A binder for this site on 6-carboxy-5,6,7,8-tetrahydropterin synthase from Lactobacillus had to reconcile different kinds of chemistry: a strand offering backbone hydrogen bonds, a loop bearing large nonpolar side chains, and charged groups that are costly to remove from water.

The target sequence was: MTKYHTYIFTTYLNASHAIRWIKGTGQAHPHTYEIRYSFHLNKDKLIQFNEIEEAIEKILKPFNNQFLNEVKPFDKTNPTLENLTNFLCDSFSEELEKANCSLDEISVSESPMRTYKITLN

The starting design, a 93-residue minibinder, was: QRLEDVDVDELQALLDGEVILALVEDGEPVHVVDPDYTLSVEFKDGALIVTATKGNAEFTYTAPASVFSSLEVEVETDEDGNTWVILDFIRIQ

Backbone model:
């Protein structure tokens, strides 16, 4: 039996966004995004979890308490749940790799009714 | 049309095309799903549930009949020839 060891962390992002669509740009809506991400260690060595959390906070800081439509890359890219989650997936994965971890899954919820999830192979 | 009376099979047929899906609440857009997602719709546990999948990615939107009284559906074509399906969920007064 092969055991796979996965760590699951949860963090939050407070931001507002306005959706761009066929009829223009909607009204700004505030959200508290719940971000769950899971990862595994690539090596047989313990790492400092606070260092991971600090790196993740640094990624989120430019967006926290901001109107996403005014923050790169969402000044151009529609700040949809999918596009935000894809951006965070790439950013979190890059930071985790520096710490000898690999991202397995990320999910972002903007409300109980709307969740987007990416699973990495 | 009342939310619980929505013909799910007819709605699914609209979503099976190559469409950009706009999820709207009382005329206000809340989400846009690009056309490369596979869309499914079902009515379950008192809610209309829309799921968008693309490879290992999944988006879920839930519209409870306890919150929304009706659904208005529009189909439009933009300047670039893309087909939009607009699902406008109308809140209970």
């Amino acid at each position: 039996m092969t055991k796979y060891h996965t760590y699951i962390f949860t963090t939050y992002l407070n931001a507002s966004h306005a959706i761009r669509w066929i009829k223009g740009t909607g009204q700004a809506h505030p959200h508290t995004y719940e971000i769950r991400y899971s990862f595994h260690l690539n090596k047989d060595k313990l790492i400092q979890f606070n260092e991971i959390e600090e790196a993740i906070e640094k990624i989120l800081k430019p967006f926290n308490n901001q109107f996403l439509n005014e923050v790169k890359p969402f000044d151009k890219t529609n700040p949809t749940l999918e596009n935000l989650t894809n951006f965070l997936c790439d950013s979190f994965s890059e930071e985790l790799e520096k710490a000898n971890c690999s991202l397995d899954e990320i999910s972002v919820s903007e409300s109980p009714m709307r969740t987007y999830k990416i699973t990495l192979n | 049309q009342r939310l619980e009376d929505v013909d799910v099979d007819e709605l699914q047929a609209l979503l099976d095309g190559e469409v950009i899906l706009a999820l709207v609440e009382d005329g206000e857009p809340v989400h846009v799903v690009d056309p490369d997602y596979t869309l499914s719709v079902e009515f379950k546990d008192g809610a209309l549930i829309v799921t968008a999948t693309k490879g290992n990615a999944e988006f879920t939107y839930t519209a409870p009949a306890s919150v929304f009284s009706s659904l208005e559906v529009e189909v439009e074509t933009d300047e670039d020839g893309n087909t939009w399906v607009i699902l406008d969920f109308i809140r209970i007064q």

All structures and outcomes described here were computed from predictions of the binding interface, and none was measured. In the starting model, binder residues 56 to 62 ran alongside target residues M113 to T119, while other binder strands met the target loop around W21.

## Round 1: Y37->W + W84->Y

Binder loop residue Y37 lay against target E82 and Y116, hydrogen-bonding to the latter, and binder W84, in strand 7, covered target W21 and I22. With both mutated, predicted affinity declined sharply. The variant could not be placed reliably on the target, so no contacts were available to explain the loss.

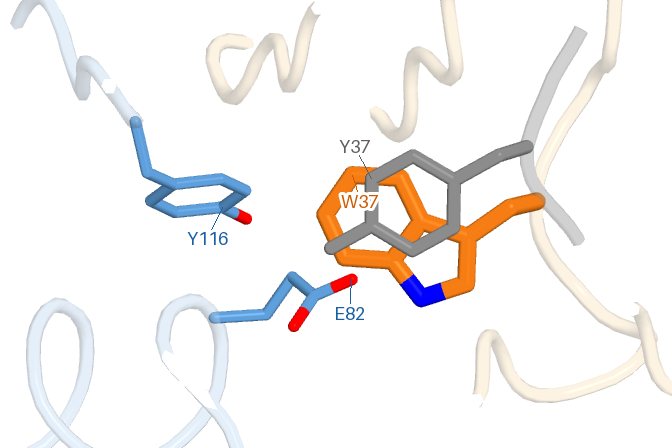
Binder Y37->W beside target E82 and Y116, with the old side chain gray, the new one orange and target residues blue. Each close-up shows one of several predicted models, with close polar atoms joined by dashes; the text counts only contacts that most of the models share.

## Round 2: E25->W + Y61->W

Both binder residues met target R114, E25 through a salt bridge from strand 1 and Y61 through packing from strand 5. The variant was predicted to bind worse than the baseline. W25 only grazed the arginine, and W61 found no stable contact. The lost charge pairing, a poor fit of the bulky rings, or both could have been responsible.

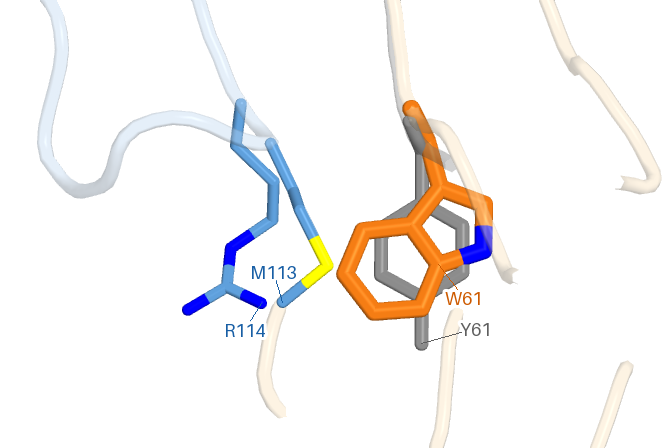
Binder Y61->W beside target M113 and R114.

## Round 3: Y61->M + T77->E

Binder Y61 rested on target R114, while T77, in binder strand 6, only brushed target I22. In the predictions, these mutations appeared to boost binding greatly, and the variant became the baseline.

M61 still packed against R114, and E77 remained marginal. Elsewhere, binder A22 and V30 gained contacts with target W21 and R114, respectively, and binder D34 approached the like-charged target E82. Binder E28 lost its contact with target G26, and binder H31 lost its packing on target T80 and its hydrogen bond to E82. Flexible methionine may have let the surfaces settle together better, although its effect was not separated from that of E77.

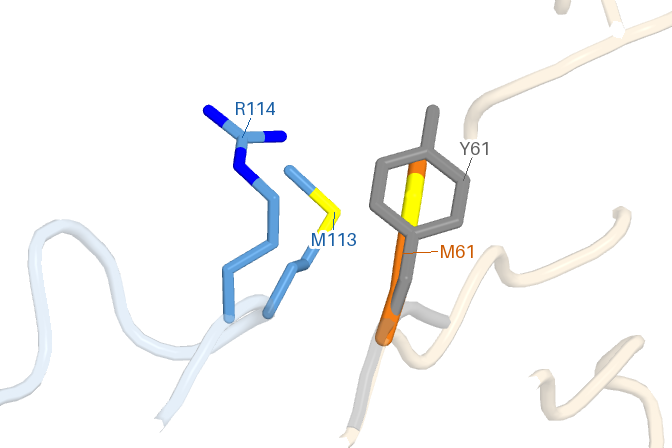
Binder Y61->M beside target M113 and R114.

## Round 4: E28->H + T60->D

Binder E28, in strand 2, touched target Q27 and hydrogen-bonded to its backbone, while binder T60 paired backbone to backbone with target T115. After mutation, the modelled strength of binding shrank markedly. Both hydrogen bonds disappeared, as did the contact of binder F68 with target M113. Aspartate is a poor strand former and may have loosened the pairing, though H28 could also have contributed.

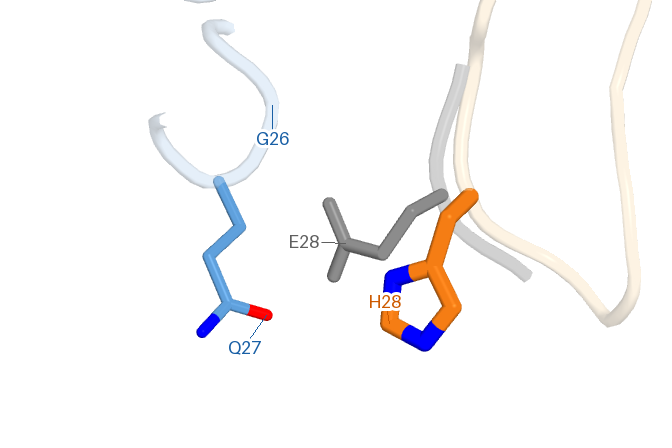
Binder E28->H beside target G26 and Q27.

## Round 5: A57->D + E58->W

In binder strand 5, A57 sat against target Y116, and E58 shared a backbone hydrogen bond with target K117. The variant's predicted engagement with the target faded substantially. W58 kept that bond and added packing on K117, but D57 made only glancing contacts, and binder A22 left target W21. Placing a carboxylate where a methyl group had met an aromatic ring was a plausible cause, though not an isolated one.

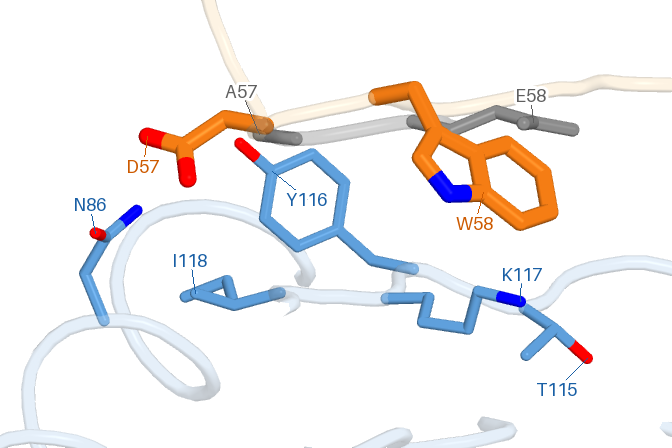
Binder A57->D + E58->W beside target N86 and T115 to I118.

## Round 6: E25->L + I86->E

Binder E25 formed the salt bridge to target R114, and I86, in binder strand 7, leaned on target W21. Computed affinity fell steeply for this pair. L25 scarcely reached R114, whereas E86 stayed against W21 and gained a salt bridge to target K23. That gain apparently could not offset losing the original bridge, putting a charge against tryptophan, or both.

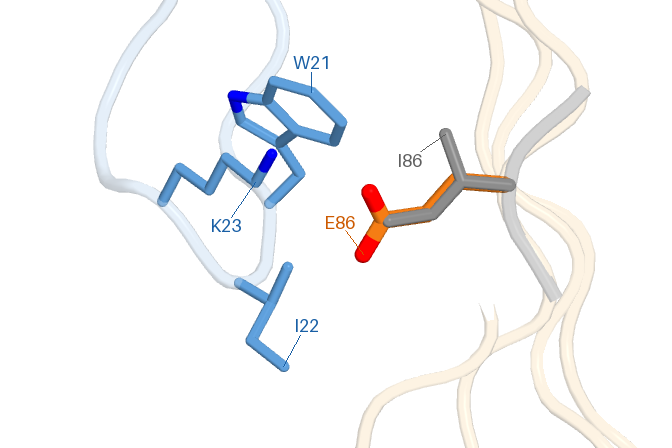
Binder I86->E beside target W21, I22 and K23.

## Round 7: P29->S + E77->P

P29, in binder strand 2, nestled among target I19, W21 and G26, while binder E77 lay at the fringe of target I22. With these mutations, the binder was expected to bind far worse. No dependable bound arrangement emerged. Removing one proline may have cost nonpolar packing, and introducing the other may have distorted strand 6.

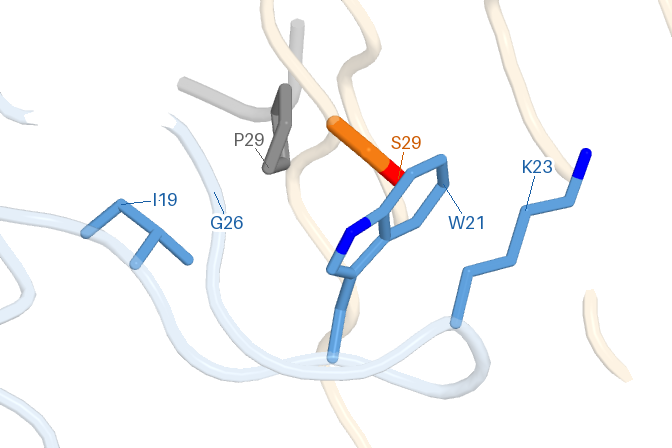
Binder P29->S, superimposed on the baseline's pose, beside target I19, W21, K23 and G26.

## Round 8: Q1->N + T60->I

The binder's terminal Q1 had no lasting target contact, and its T60 paired with the backbone of target T115. These mutations appeared neutral for predicted binding and were not retained. N1 remained free, I60 kept the backbone bond, and binder E58 gained a salt bridge to target K117. Isoleucine, like threonine and unlike aspartate, is beta-branched and favors strands, which may explain the tolerance.

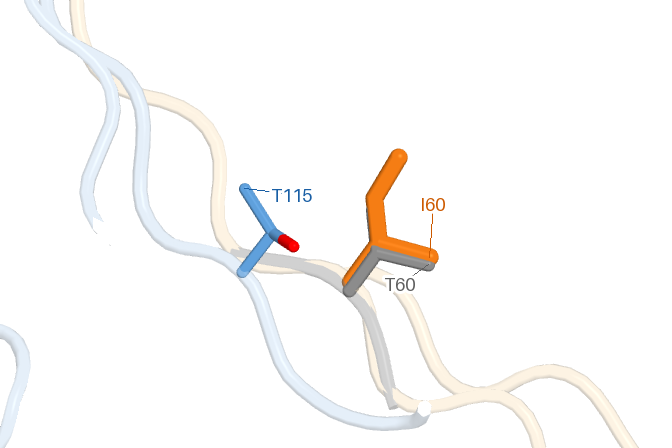
Binder T60->I beside target T115.

## Round 9: H31->D + V33->I

In binder strand 2, H31 packed against target L81 and E82, whereas V33 had no consistent partner. The computed strength of binding grew, and both mutations entered the baseline. D31 lay near target E82 and E110, I33 just reached E82, and binder V32 gained contact with target W21. Neighboring carboxylates should repel, so the contacts explained the gain poorly, although the added packing on W21 may have helped.

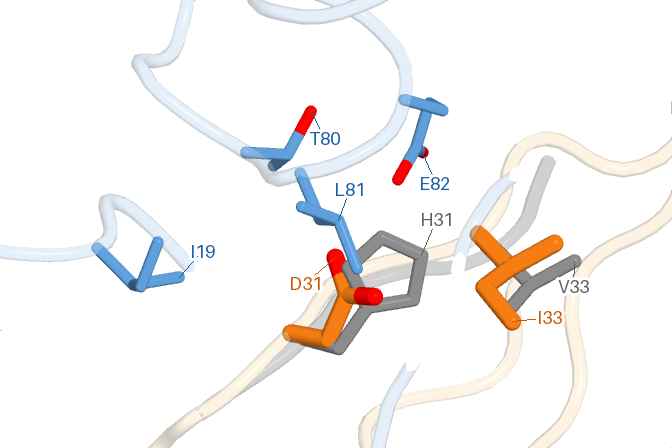
Binder H31->D + V33->I beside target I19, T80, L81 and E82.

## Round 10: D78->V + W84->V

Binder D78, in strand 6, touched target I22, and binder W84 spanned target W21 and I22. Modelled engagement remained steady, and the baseline was kept. V78 largely withdrew from I22, while V84 held I22 but lost W21. Other binder residues around W21 may have made a large ring at position 84 dispensable.

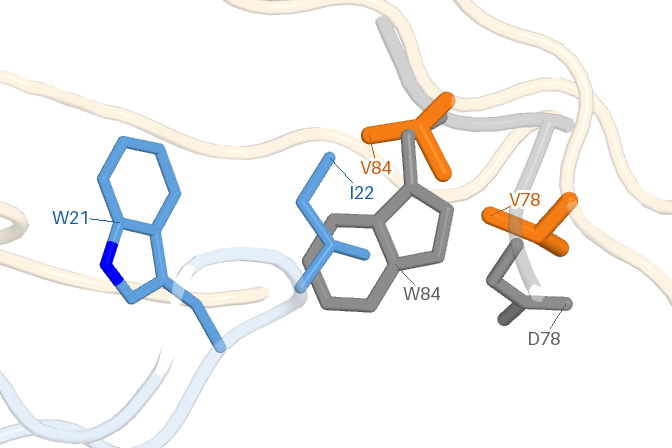
Binder D78->V + W84->V beside target W21 and I22.

## Round 11: D31->N + F59->Y

Binder D31 sat near target E82 and E110, and F59, in binder strand 5, contacted target L81, R114 and Y116. Predicted affinity held about level, leaving the baseline unchanged. N31 hydrogen-bonded to E82, Y59 kept L81 and Y116 but not R114, and binder E74 lost its salt bridge to target K23. Gains and losses may have cancelled, or each may have mattered little.

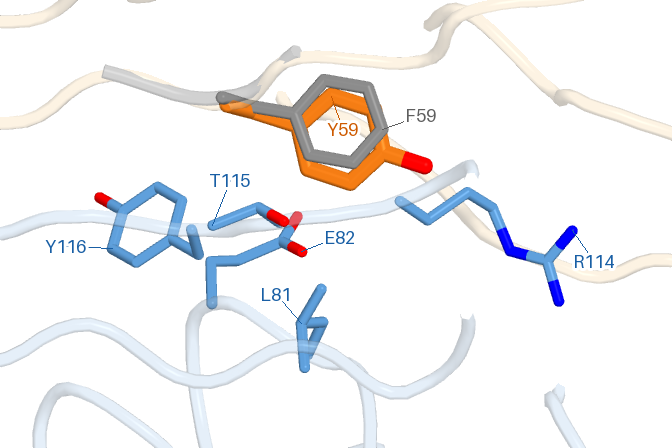
Binder F59->Y beside target L81, E82 and R114 to Y116.

## Round 12: F68->Y + R91->K

Binder loop residue F68 rested on target M113, which R91 skimmed from binder strand 7. The variant was predicted to bind about equally well and was not carried forward. Y68 preserved the packing, and K91 had no persistent contact. Either aromatic ring seemed to suit the methionine.

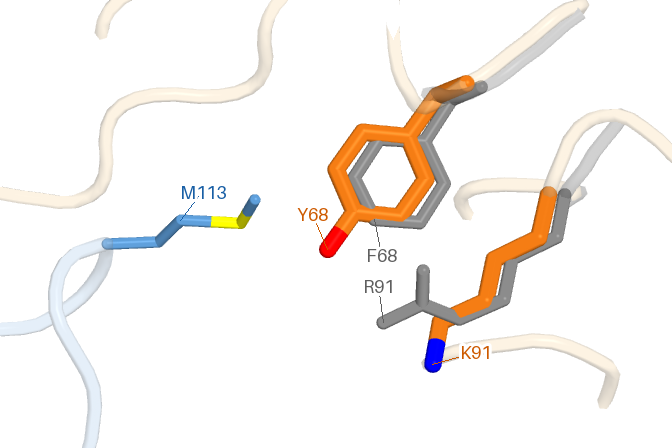
Binder F68->Y + R91->K beside target M113.

## Round 13: D34->E + E77->M

Binder loop residue D34 lay close to the like charge of target E82, and binder E77 hardly met target I22. The mutations appeared to leave computed binding essentially unaltered, so the baseline stood. E34 made no regular contact, M77 stayed peripheral, and the bridge from binder E74 to target K23 was lost. Glutamate thus seemed unnecessary at position 77, hinting that M61 had mattered more in round 3.

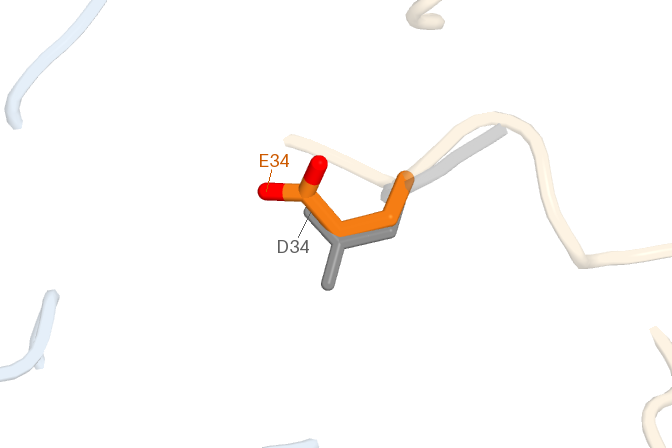
Binder D34->E, with no target residue near enough to be drawn.

## Round 14: M61->Q + F68->T

Binder M61 and F68 packed against target R114 and M113, respectively. On their replacement, the predicted strength of binding shrank. Q61 kept its contact with R114 and added a hydrogen bond, but T68 no longer held M113. Lost aromatic packing was one possible cause, and the cost of desolvating glutamine another.

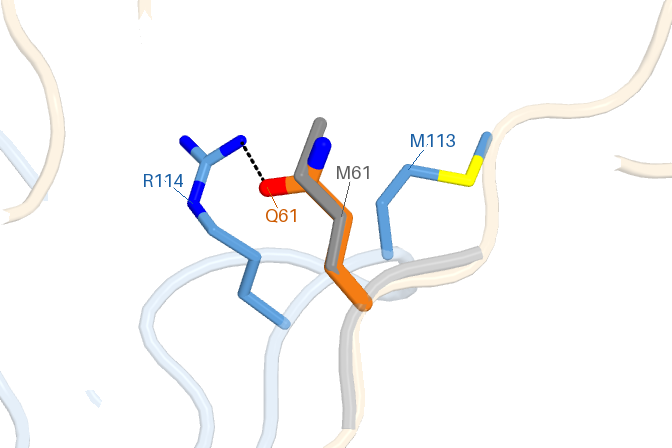
Binder M61->Q beside target M113 and R114.

## Round 15: E28->P + E58->P

Binder E28 and E58 hydrogen-bonded to the backbones of target Q27 and K117, respectively. This variant's modelled engagement faded severely. Both bonds vanished, and binder V30 and Y37 lost their packing on target R114 and Y116. Proline lacks an amide hydrogen and fits strands poorly, so disrupted backbone pairing probably contributed.

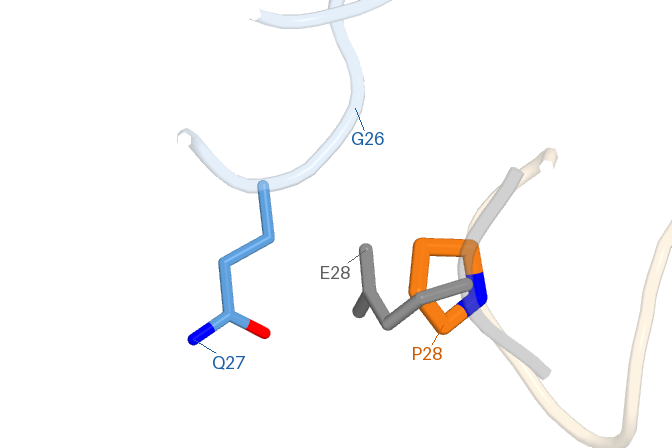
Binder E28->P beside target G26 and Q27.

## Round 16: D34->L + F68->R

In the binder's loops, D34 neighbored target E82 and F68 covered target M113. Predicted affinity dropped far below the baseline. The complex could not be modelled with confidence, leaving the cause uncertain, although arginine may have been a poor substitute for a ring beside methionine.

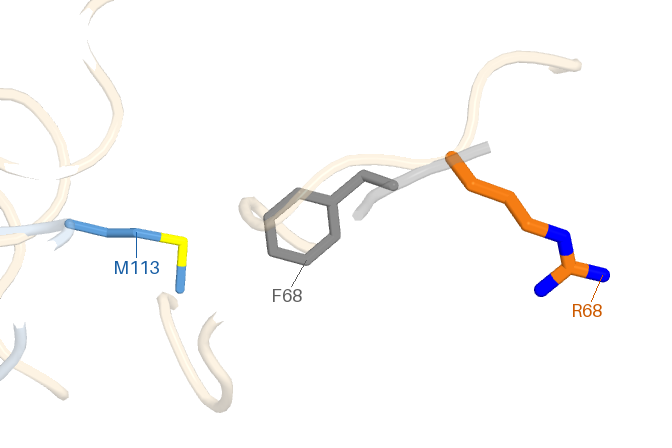
Binder F68->R, superimposed on the baseline's pose, beside target M113.

## The resulting design

The best design was that of round 9, which carried H31->D + V33->I + Y61->M + T77->E. Its interface was confidently modelled, and it was predicted to bind far better than the starting design.

Its sequence was: QRLEDVDVDELQALLDGEVILALVEDGEPVDVIDPDYTLSVEFKDGALIVTATKGNAEFTMTAPASVFSSLEVEVEEDEDGNTWVILDFIRIQ

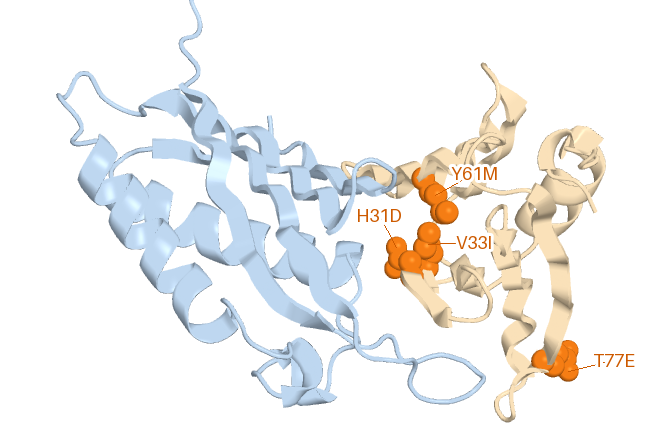
The final complex, with the target pale blue, the binder pale orange and side chains that differ from the start as orange spheres.

Because mutations came in pairs, preferences at single positions remained inferences. The predictions favored an intact binder strand pairing through N56, E58, T60 and T62 with target T119, K117, T115 and M113, with a beta-branched residue at position 60. Around this strand, they favored the binder's small A57 and aromatic residues at 37 and 59 against target Y116, acidic E25 and flexible M61 at target R114, and an aromatic ring at 68 against target M113. At the target loop, they favored nonpolar cover of W21, including binder P29 and I86, and a hydrogen bond from binder E28 to target Q27.

Binder positions 31, 34, 77, 78 and 84 tolerated some substitutions. The predictions disfavored variants that put proline or aspartate into the pairing strand, removed the acid facing target R114, or placed charges at the nonpolar contacts of binder positions 68 and 86.